# Reshaping a nanobody against the helical face of Csm2

The nanobody covered a largely helical face of Csm2, a CRISPR system Cms protein from Bacillota, where exposed hydrophobic side chains lay among charged ones. All structures and binding effects described here came from computation, and none was measured in a laboratory.

Target sequence: MKKCVEKAEAVITSLQKNRIKGITTNKLRNLLSLTNFLFDMSRQEGDVLSEEMQERVAYTRMRFAYEAGRDQEVKEFIEKAELMTVMKAIGNSKSRLEQFCRYMESLVGFHKFYFESEGR

Starting nanobody: QVQLVESGGGSVQPGESLRLSCQASGRTSDVHAMAWYRQAPGKQRELVARIGITGNTKYGDSAWGRFTISRDNTRNTVYLQMTSLNVEDTAVYYCNGFNVFAFRGGGRGEYWGRGTQVTVSS

Predicted structure:
């Protein structure tokens, strides 16, 4: 858990250092929303994910690939944060699914912290 | 629930230094990043400095080179060391804490202190 929060901060600050402009917080929140069902439903799962839940993870990964195909900023973010790899690594593990969901939360949270809180 | 309490504000003369502290209490594990903001009369609130969970820092334009933010995670405290103060630094300084997990539910994820007054006058 602590590692995913620290990794998320590193991803976001690397975007800030290299470019001012990039993916918006709204686009990140849209990606996060695709994971809400996974996080909510994971509470009903045992330590080994059901086949149904594994299929839902695969579907979510496909949705991320679709969003990357239609928006260059989303594509670059997904690649930088290694989201396709992280989702594939979930396999049948409830623990890895929960870590991925928290990683997504942290990415959105740090993006807001570093890009939207200036000048307020 | 998180509470942020600032201290160290006061009145100083131009050229002097001042150190602000902000201590978090309560559910401090919910505070992943911290910042200092300030608001002078008649002006918008502006970022002074921020520090992330890994120690990564960023400074506002008015603070660059003169102010230093630092963090002691064992005391759940963030500091702002201000040097070479001038009249334009007169403002209420606010501590800000940030929970990165708040946004799945649409929350704001921020905690604010009540502020501490810094006055620079001869």
């Amino acid at each position: 858990m602590k590692k995913c929060v620290e990794k998320a901060e590193a991803v976001i600050t690397s975007l800030q250092k290299n470019r001012i402009k990039g993916i918006t917080t709204n686009k990140l929140r849209n990606l996060l929303s695709l994971t809400n069902f996974l996080f909510d439903m994971s509470r009903q799962e045992g330590d080994v994910l059901s086949e149904e839940m594994q299929e839902r993870v695969a579907y979510t990964r496909m949705r991320f690939a679709y969003e990357a195909g239609r928006d260059q900023e989303v594509k670059e973010f997904i690649e930088k944060a290694e989201l396709m790899t992280v989702m594939k690594a979930i396999g049948n593990s409830k623990s890895r699914l929960e870590q991925f969901c928290r990683y997504m939360e942290s990415l959105v949270g740090f993006h807001k912290f570093y890009f939207e809180s200036e000048g307020r | 629930q998180v509470q942020l309490v600032e201290s160290g504000g006061g009145s100083v003369q131009p050229g002097e230094s001042l150190r602000l502290s902000c201590q978090a209490s309560g559910r401090t594990s919910d505070v992943h990043a911290m910042a200092w903001y300030r608001q002078a009369p008649g002006k918008q609130r502006e970022l002074v400095a921020r520090i992330g969970i890994t120690g990564n820092t960023k400074y506002g334009d008015s603070a660059w080179g003169r102010f230093t933010i630092s963090r002691d995670n064992t005391r759940n405290t963030v500091y702002l060391q201000m040097t070479s103060l001038n009249v334009e630094d007169t403002a209420v300084y606010y501590c800000n804490g940030f929970n990165v997990f708040a946004f799945r539910g649409g929350g704001r994820g921020e905690y604010w202190g009540r502020g501490t007054q810094v006055t620079v006058s001869s």

Numbering runs sequentially along each chain, without an antibody scheme. At the start, the binder's CDR2 met target Val5, Glu6 and Glu9, while CDR3 lay along the helix from target Cys101 to Phe113 and reached across to Leu32 and Phe39. Each round modified the incumbent, the best design so far.

## Round 1: asparagine 96 to tyrosine and arginine 104 to tyrosine

Predicted affinity after these CDR3 substitutions turned out much higher. Binder Asn96 had made no steady contact, whereas Tyr96 packed on target Phe113. Binder Tyr104 gave up arginine's salt bridge to target Glu105 but packed against Leu32, Thr35, Asn36, Phe39, Cys101 and Glu105, keeping a hydrogen bond to Thr35. The backbone of binder residues 102 to 104 also gained hydrogen bonds to target Glu105.

An aromatic ring plausibly suited this partly hydrophobic pocket, though neither substitution could be credited alone. Both were carried forward.

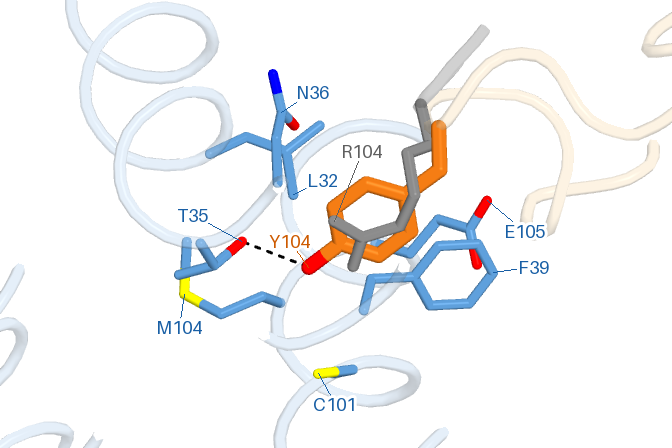
Arginine 104 to tyrosine near target Leu32, Thr35, Phe39 and Glu105, with the old side chain gray, the new one orange and target residues blue. Each close-up shows one of several predicted models, with close polar atoms joined by dashes; some don't hold up in repeat predictions, and the text doesn't count them.

## Round 2: tyrosine 104 to serine

For the serine variant, the computed verdict was a severely impaired binder. Binder Ser104 touched and hydrogen-bonded to target Glu105 but reached nothing else in the pocket. Serine apparently supplied a hydroxyl without the length or bulk the site needed, and Tyr104 stayed.

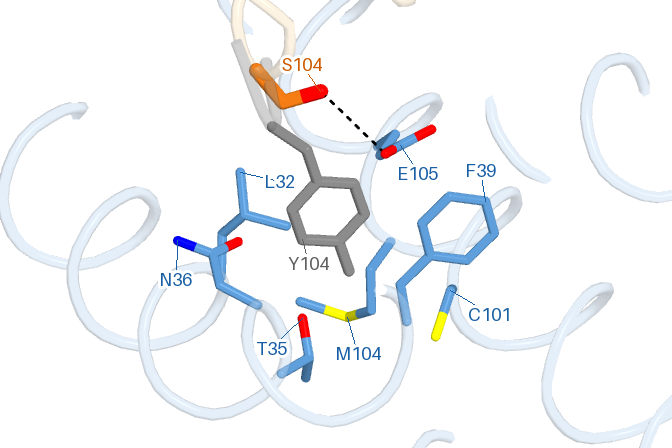
Tyrosine 104 to serine near target Leu32, Phe39 and Glu105.

## Round 3: phenylalanine 103 to glycine

This CDR3 substitution sharply decreased the binder's predicted affinity. Binder Phe103 had rested on target Glu105, Val108, Gly109 and Lys112, whereas glycine only grazed Glu105. The backbone hydrogen bonds from binder residues 102 and 103 to target Glu105 also disappeared, suggesting that the ring had helped hold the loop in place. It was retained.

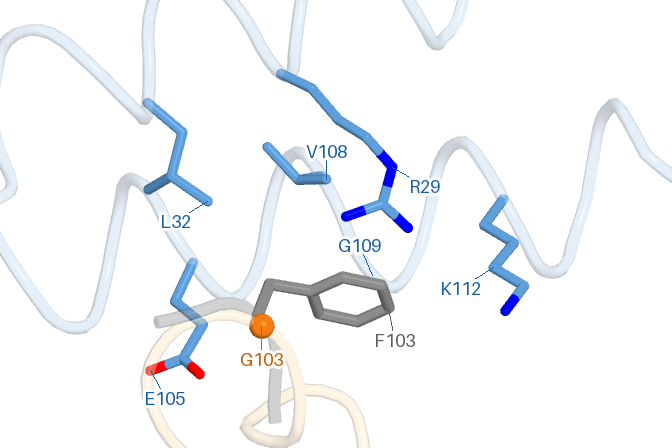
Phenylalanine 103 to glycine near target Glu105, Val108, Gly109 and Lys112.

## Round 4: phenylalanine 103 to tryptophan and tyrosine 104 to methionine

In this variant, modelled binding was far weaker than in the incumbent. Binder Trp103 touched only target Lys112, and binder Met104 kept only target Leu32 and Glu105, with no hydroxyl to offer Thr35. Both positions lost packing, so the pair was dropped without revealing which cost more.

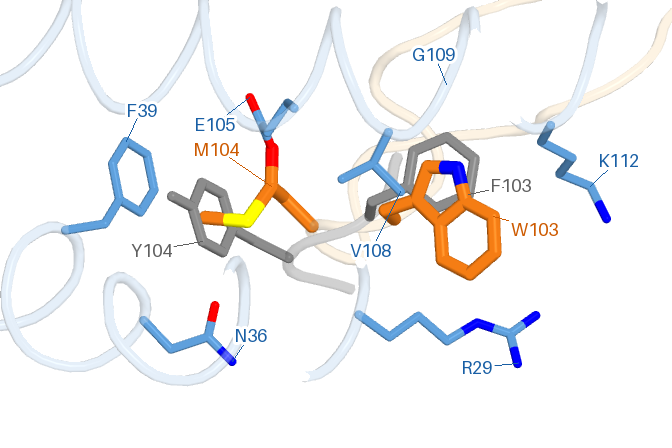
Phenylalanine 103 to tryptophan and tyrosine 104 to methionine near target Asn36, Phe39, Glu105 and Lys112.

## Round 5: phenylalanine 101 to arginine

Arginine here left predicted affinity greatly diminished. Binder Phe101, in CDR3, had packed between target Val5, Arg102 and Glu105, while arginine touched only target Met1. A flexible cation probably fitted poorly against valine and beside another arginine, so Phe101 remained.

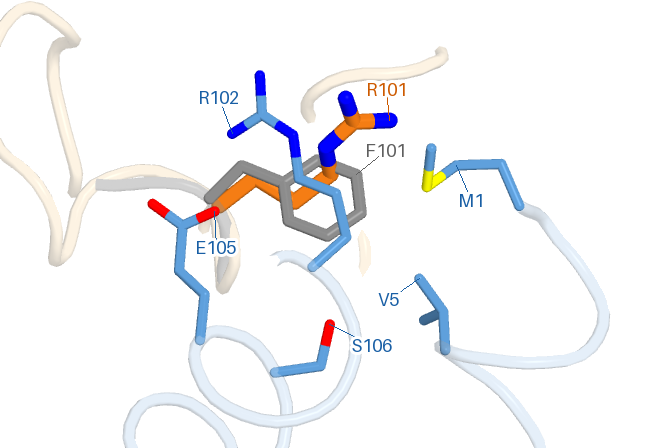
Phenylalanine 101 to arginine near target Met1, Val5, Arg102 and Glu105.

## Round 6: phenylalanine 103 to tryptophan

Tryptophan alone, compared with the incumbent, was predicted to reduce affinity steeply. It again met only target Lys112, and neighbouring binder Tyr104 lost its packing on target Thr35 and Cys101. The larger ring seemed to unsettle the loop and was discarded. It could have accounted for the loss in round 4, leaving methionine's effect unresolved.

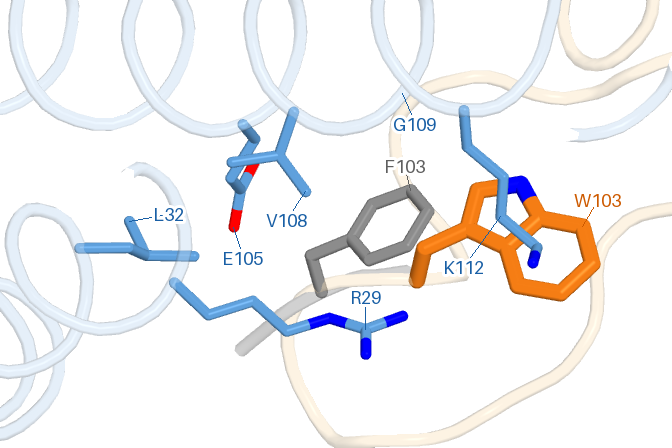
Phenylalanine 103 to tryptophan near target Val108, Gly109 and Lys112.

## Round 7: phenylalanine 98 to methionine

Computed affinity with methionine at this CDR3 position came out lower. It touched the same target residues as phenylalanine, Gly109, Lys112 and Phe113, although binder Ala102 lost its backbone hydrogen bond to target Glu105. A rigid, flat ring may have supported the loop better, and Phe98 was kept.

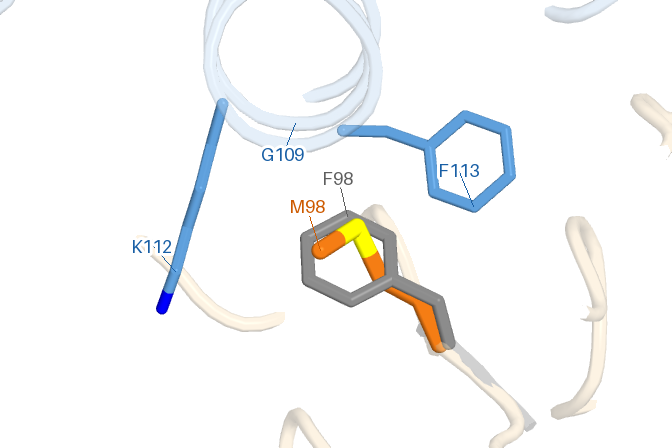
Phenylalanine 98 to methionine near target Gly109, Lys112 and Phe113.

## Round 8: isoleucine 51 to tyrosine

The prediction for this CDR2 variant was a much poorer binder. Neither side chain contacted the target steadily, but binder Ile53 lost target Val5 and Glu9, and binder Thr54 lost target Glu6. New contacts elsewhere, including binder Ile53 with target Phe110, evidently did not compensate. The bulkier residue may have displaced CDR2 indirectly, and Ile51 stayed.

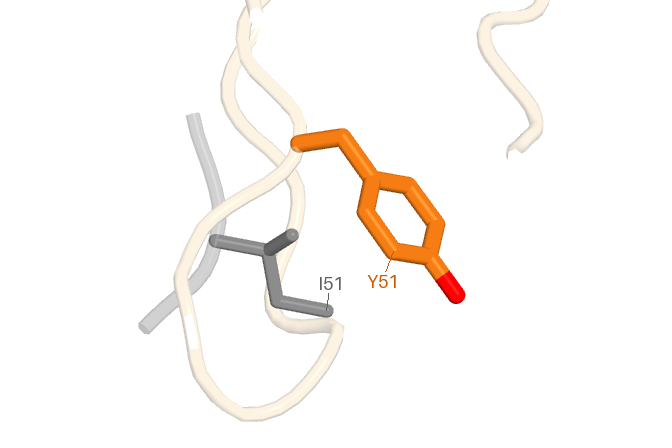
Isoleucine 51 to tyrosine, with no target residue close enough to draw.

## Round 9: isoleucine 53 to alanine and valine 100 to glutamine

Together, these substitutions greatly decreased modelled affinity. In CDR2, Ala53 touched target Phe110 but lost isoleucine's contacts with Val5 and Glu9. In CDR3, Gln100 kept target Phe110 but lost valine's packing on Ser106 and Gly109. Either reduced bulk or added polarity could have been responsible, and neither substitution was kept.

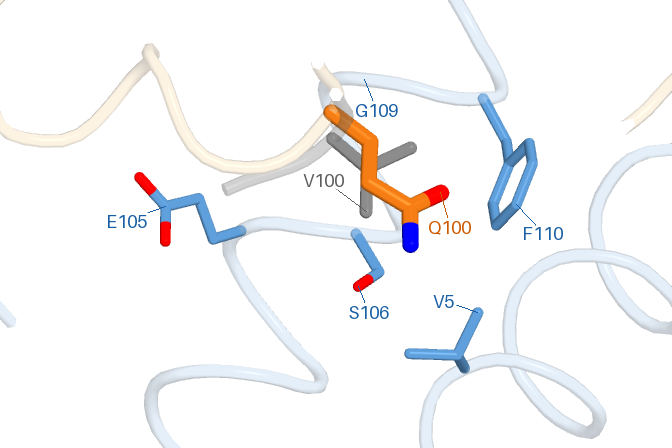
Valine 100 to glutamine near target Ser106, Gly109 and Phe110.

## Round 10: phenylalanine 101 to tyrosine

With tyrosine here, binding was predicted to be weaker than in the incumbent. The ring still packed on target Val5, Arg102 and Glu105, so the contacts did not explain the loss. The hydroxyl gained no hydrogen bond to the target and may have been costly to desolvate. Phe101 remained.

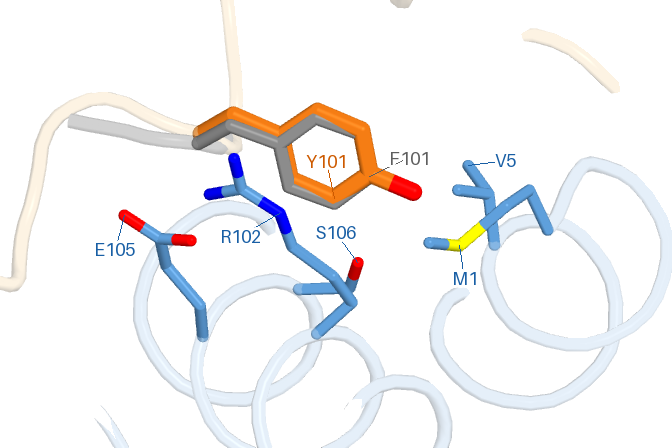
Phenylalanine 101 to tyrosine near target Val5, Arg102 and Glu105.

## Round 11: phenylalanine 103 to valine

Valine left computed affinity far below the incumbent's. It preserved packing on target Val108 and Gly109 but lost Lys112, and the backbone hydrogen bonds from binder residues 102 to 104 to target Glu105 vanished. Hydrophobicity without the right shape appeared insufficient, so Phe103 stayed.

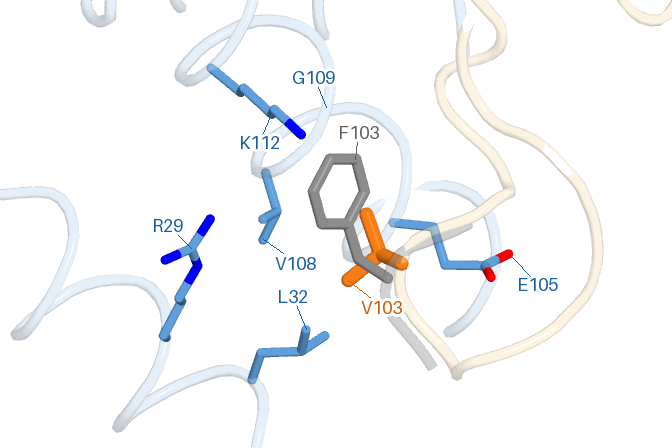
Phenylalanine 103 to valine near target Glu105, Val108, Gly109 and Lys112.

## Round 12: isoleucine 53 to tyrosine

Tyrosine at this CDR2 position was predicted to enhance affinity over the incumbent. It kept isoleucine's packing on target Val5 and the backbone hydrogen bond to Glu9, and added packing on Glu6 and Phe110. Binder residues 53 and 54 no longer packed on target Glu9, but a ring spanning two helices plausibly outweighed that. Tyr53 was carried forward.

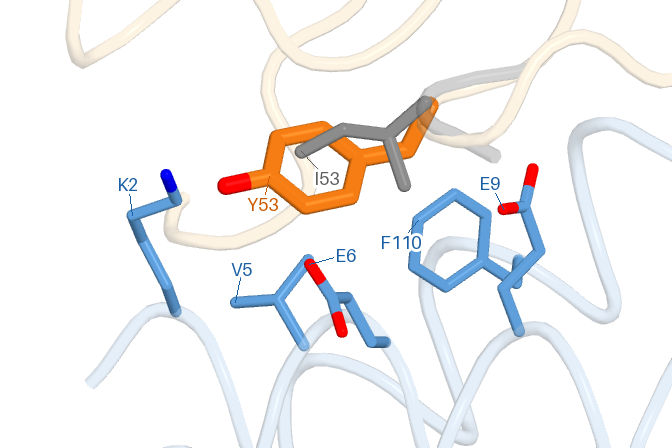
Isoleucine 53 to tyrosine near target Val5, Glu6, Glu9 and Phe110.

## Round 13: tyrosine 104 to valine

Predicted affinity following this substitution turned out much lower. Binder Val104 touched only target Glu105, losing the rest of the pocket and the hydrogen bonds tyrosine now made to target Thr35 and the Cys101 backbone. Like serine, valine was probably too short, and Tyr104 was retained.

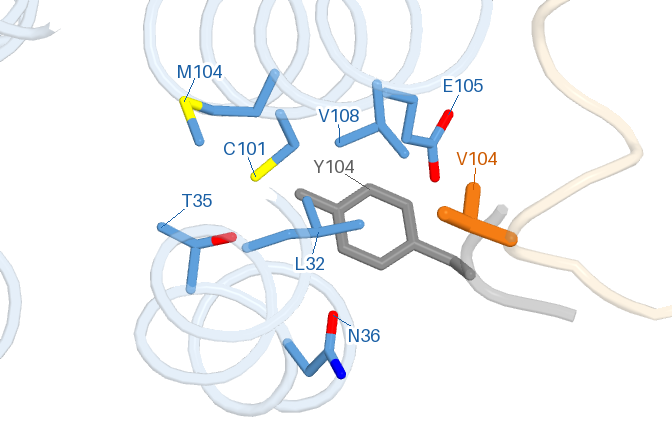
Tyrosine 104 to valine near target Leu32, Thr35, Cys101 and Glu105.

## Round 14: glycine 109 to aspartate

For this CDR3 variant, the computed verdict was an improved binder. The binder's Gly109 had made no steady contact, whereas aspartate formed a salt bridge with target Lys112. The acid seemed to complement a nearby positive charge without disturbing other contacts, and it joined the incumbent.

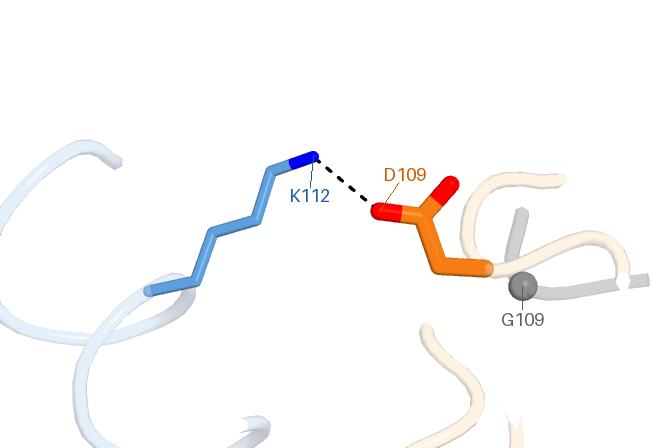
Binder glycine 109 to aspartate near target Lys112.

## Round 15: tyrosine 96 to alanine and phenylalanine 103 to tyrosine

This pair sharply decreased the binder's predicted affinity. Binder Tyr96 had by now packed on target Phe113 and Arg120 and hydrogen-bonded to the latter, all of which alanine lost. Binder Tyr103 shifted toward target Leu32 and Asn36, hydrogen-bonding to Asn36 but leaving Arg29, Val108, Gly109 and Lys112. The two effects could not be separated, and both substitutions were dropped.

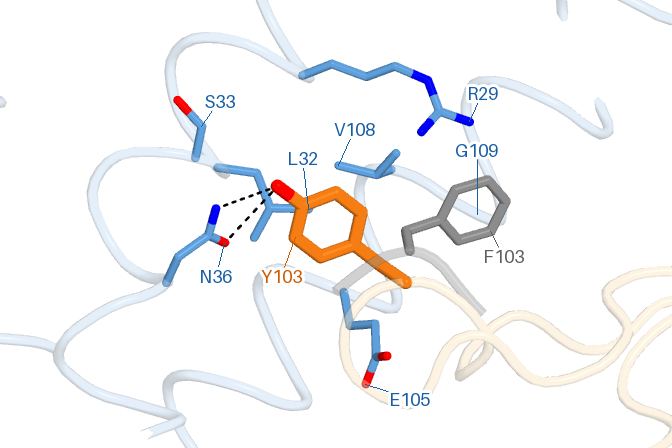
Phenylalanine 103 to tyrosine near target Leu32, Asn36, Val108 and Gly109.

## Round 16: tyrosine 96 to asparagine and tyrosine 104 to arginine

With these starting residues restored, modelled binding was weaker than in the incumbent. Binder Asn96 lost target Phe113 and Arg120. Binder Arg104 regained its salt bridge to target Glu105 and still reached Leu32 and Phe39, but packed less widely than tyrosine. That reach may explain why the loss was milder than with serine or valine. Both tyrosines stayed, their separate contributions still unknown.

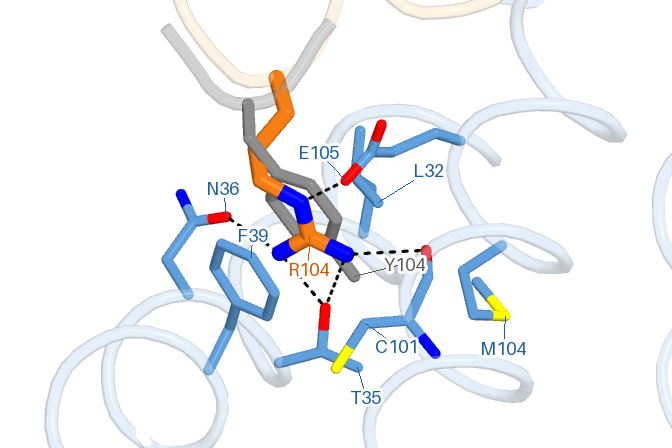
Tyrosine 104 to arginine near target Leu32, Thr35, Phe39 and Glu105.

## The resulting design

The best design was the one from round 14, carrying Tyr53, Tyr96, Tyr104 and Asp109. It was predicted to bind far better than the starting nanobody, with a confidently modelled interface.

Final nanobody: QVQLVESGGGSVQPGESLRLSCQASGRTSDVHAMAWYRQAPGKQRELVARIGYTGNTKYGDSAWGRFTISRDNTRNTVYLQMTSLNVEDTAVYYCYGFNVFAFYGGGRDEYWGRGTQVTVSS

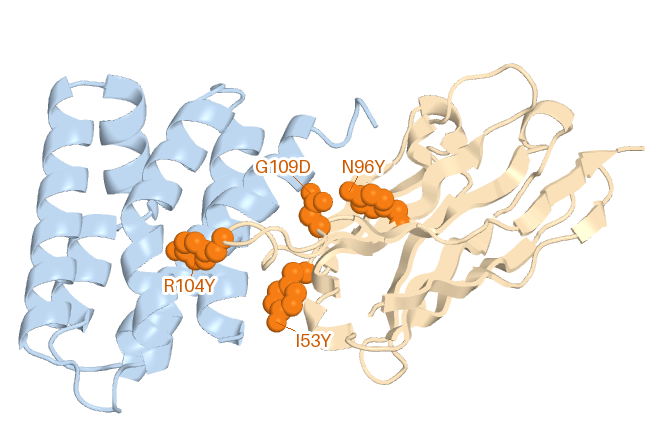
The final complex, with the target pale blue, the binder pale orange and side chains that differ from the start as orange spheres.

## What this target wants from a binder

The predictions favored an aromatic CDR3 fitted closely to the target's helices, its backbone hydrogen-bonded to target Glu105. Binder position 104 did best with tyrosine, long enough to fill the pocket by target Leu32 and Phe39 and polar at its tip. Phenylalanine was preferred at binder 103, over target Val108 and Gly109; at binder 101, between target Val5 and Arg102; and at binder 98, against target Phe113.

Around that core, the predictions favored tyrosine at binder 53 to span target Val5 and Phe110, and aspartate at binder 109 to meet target Lys112. Tyr96 and Val100 also belonged to the best design, but were tested only in paired substitutions.

The models argued against short side chains at binder 104, smaller or larger ones at 103, charge or a hydroxyl at 101, a flexible chain at 98, and added bulk at 51, which appeared to matter without touching the target.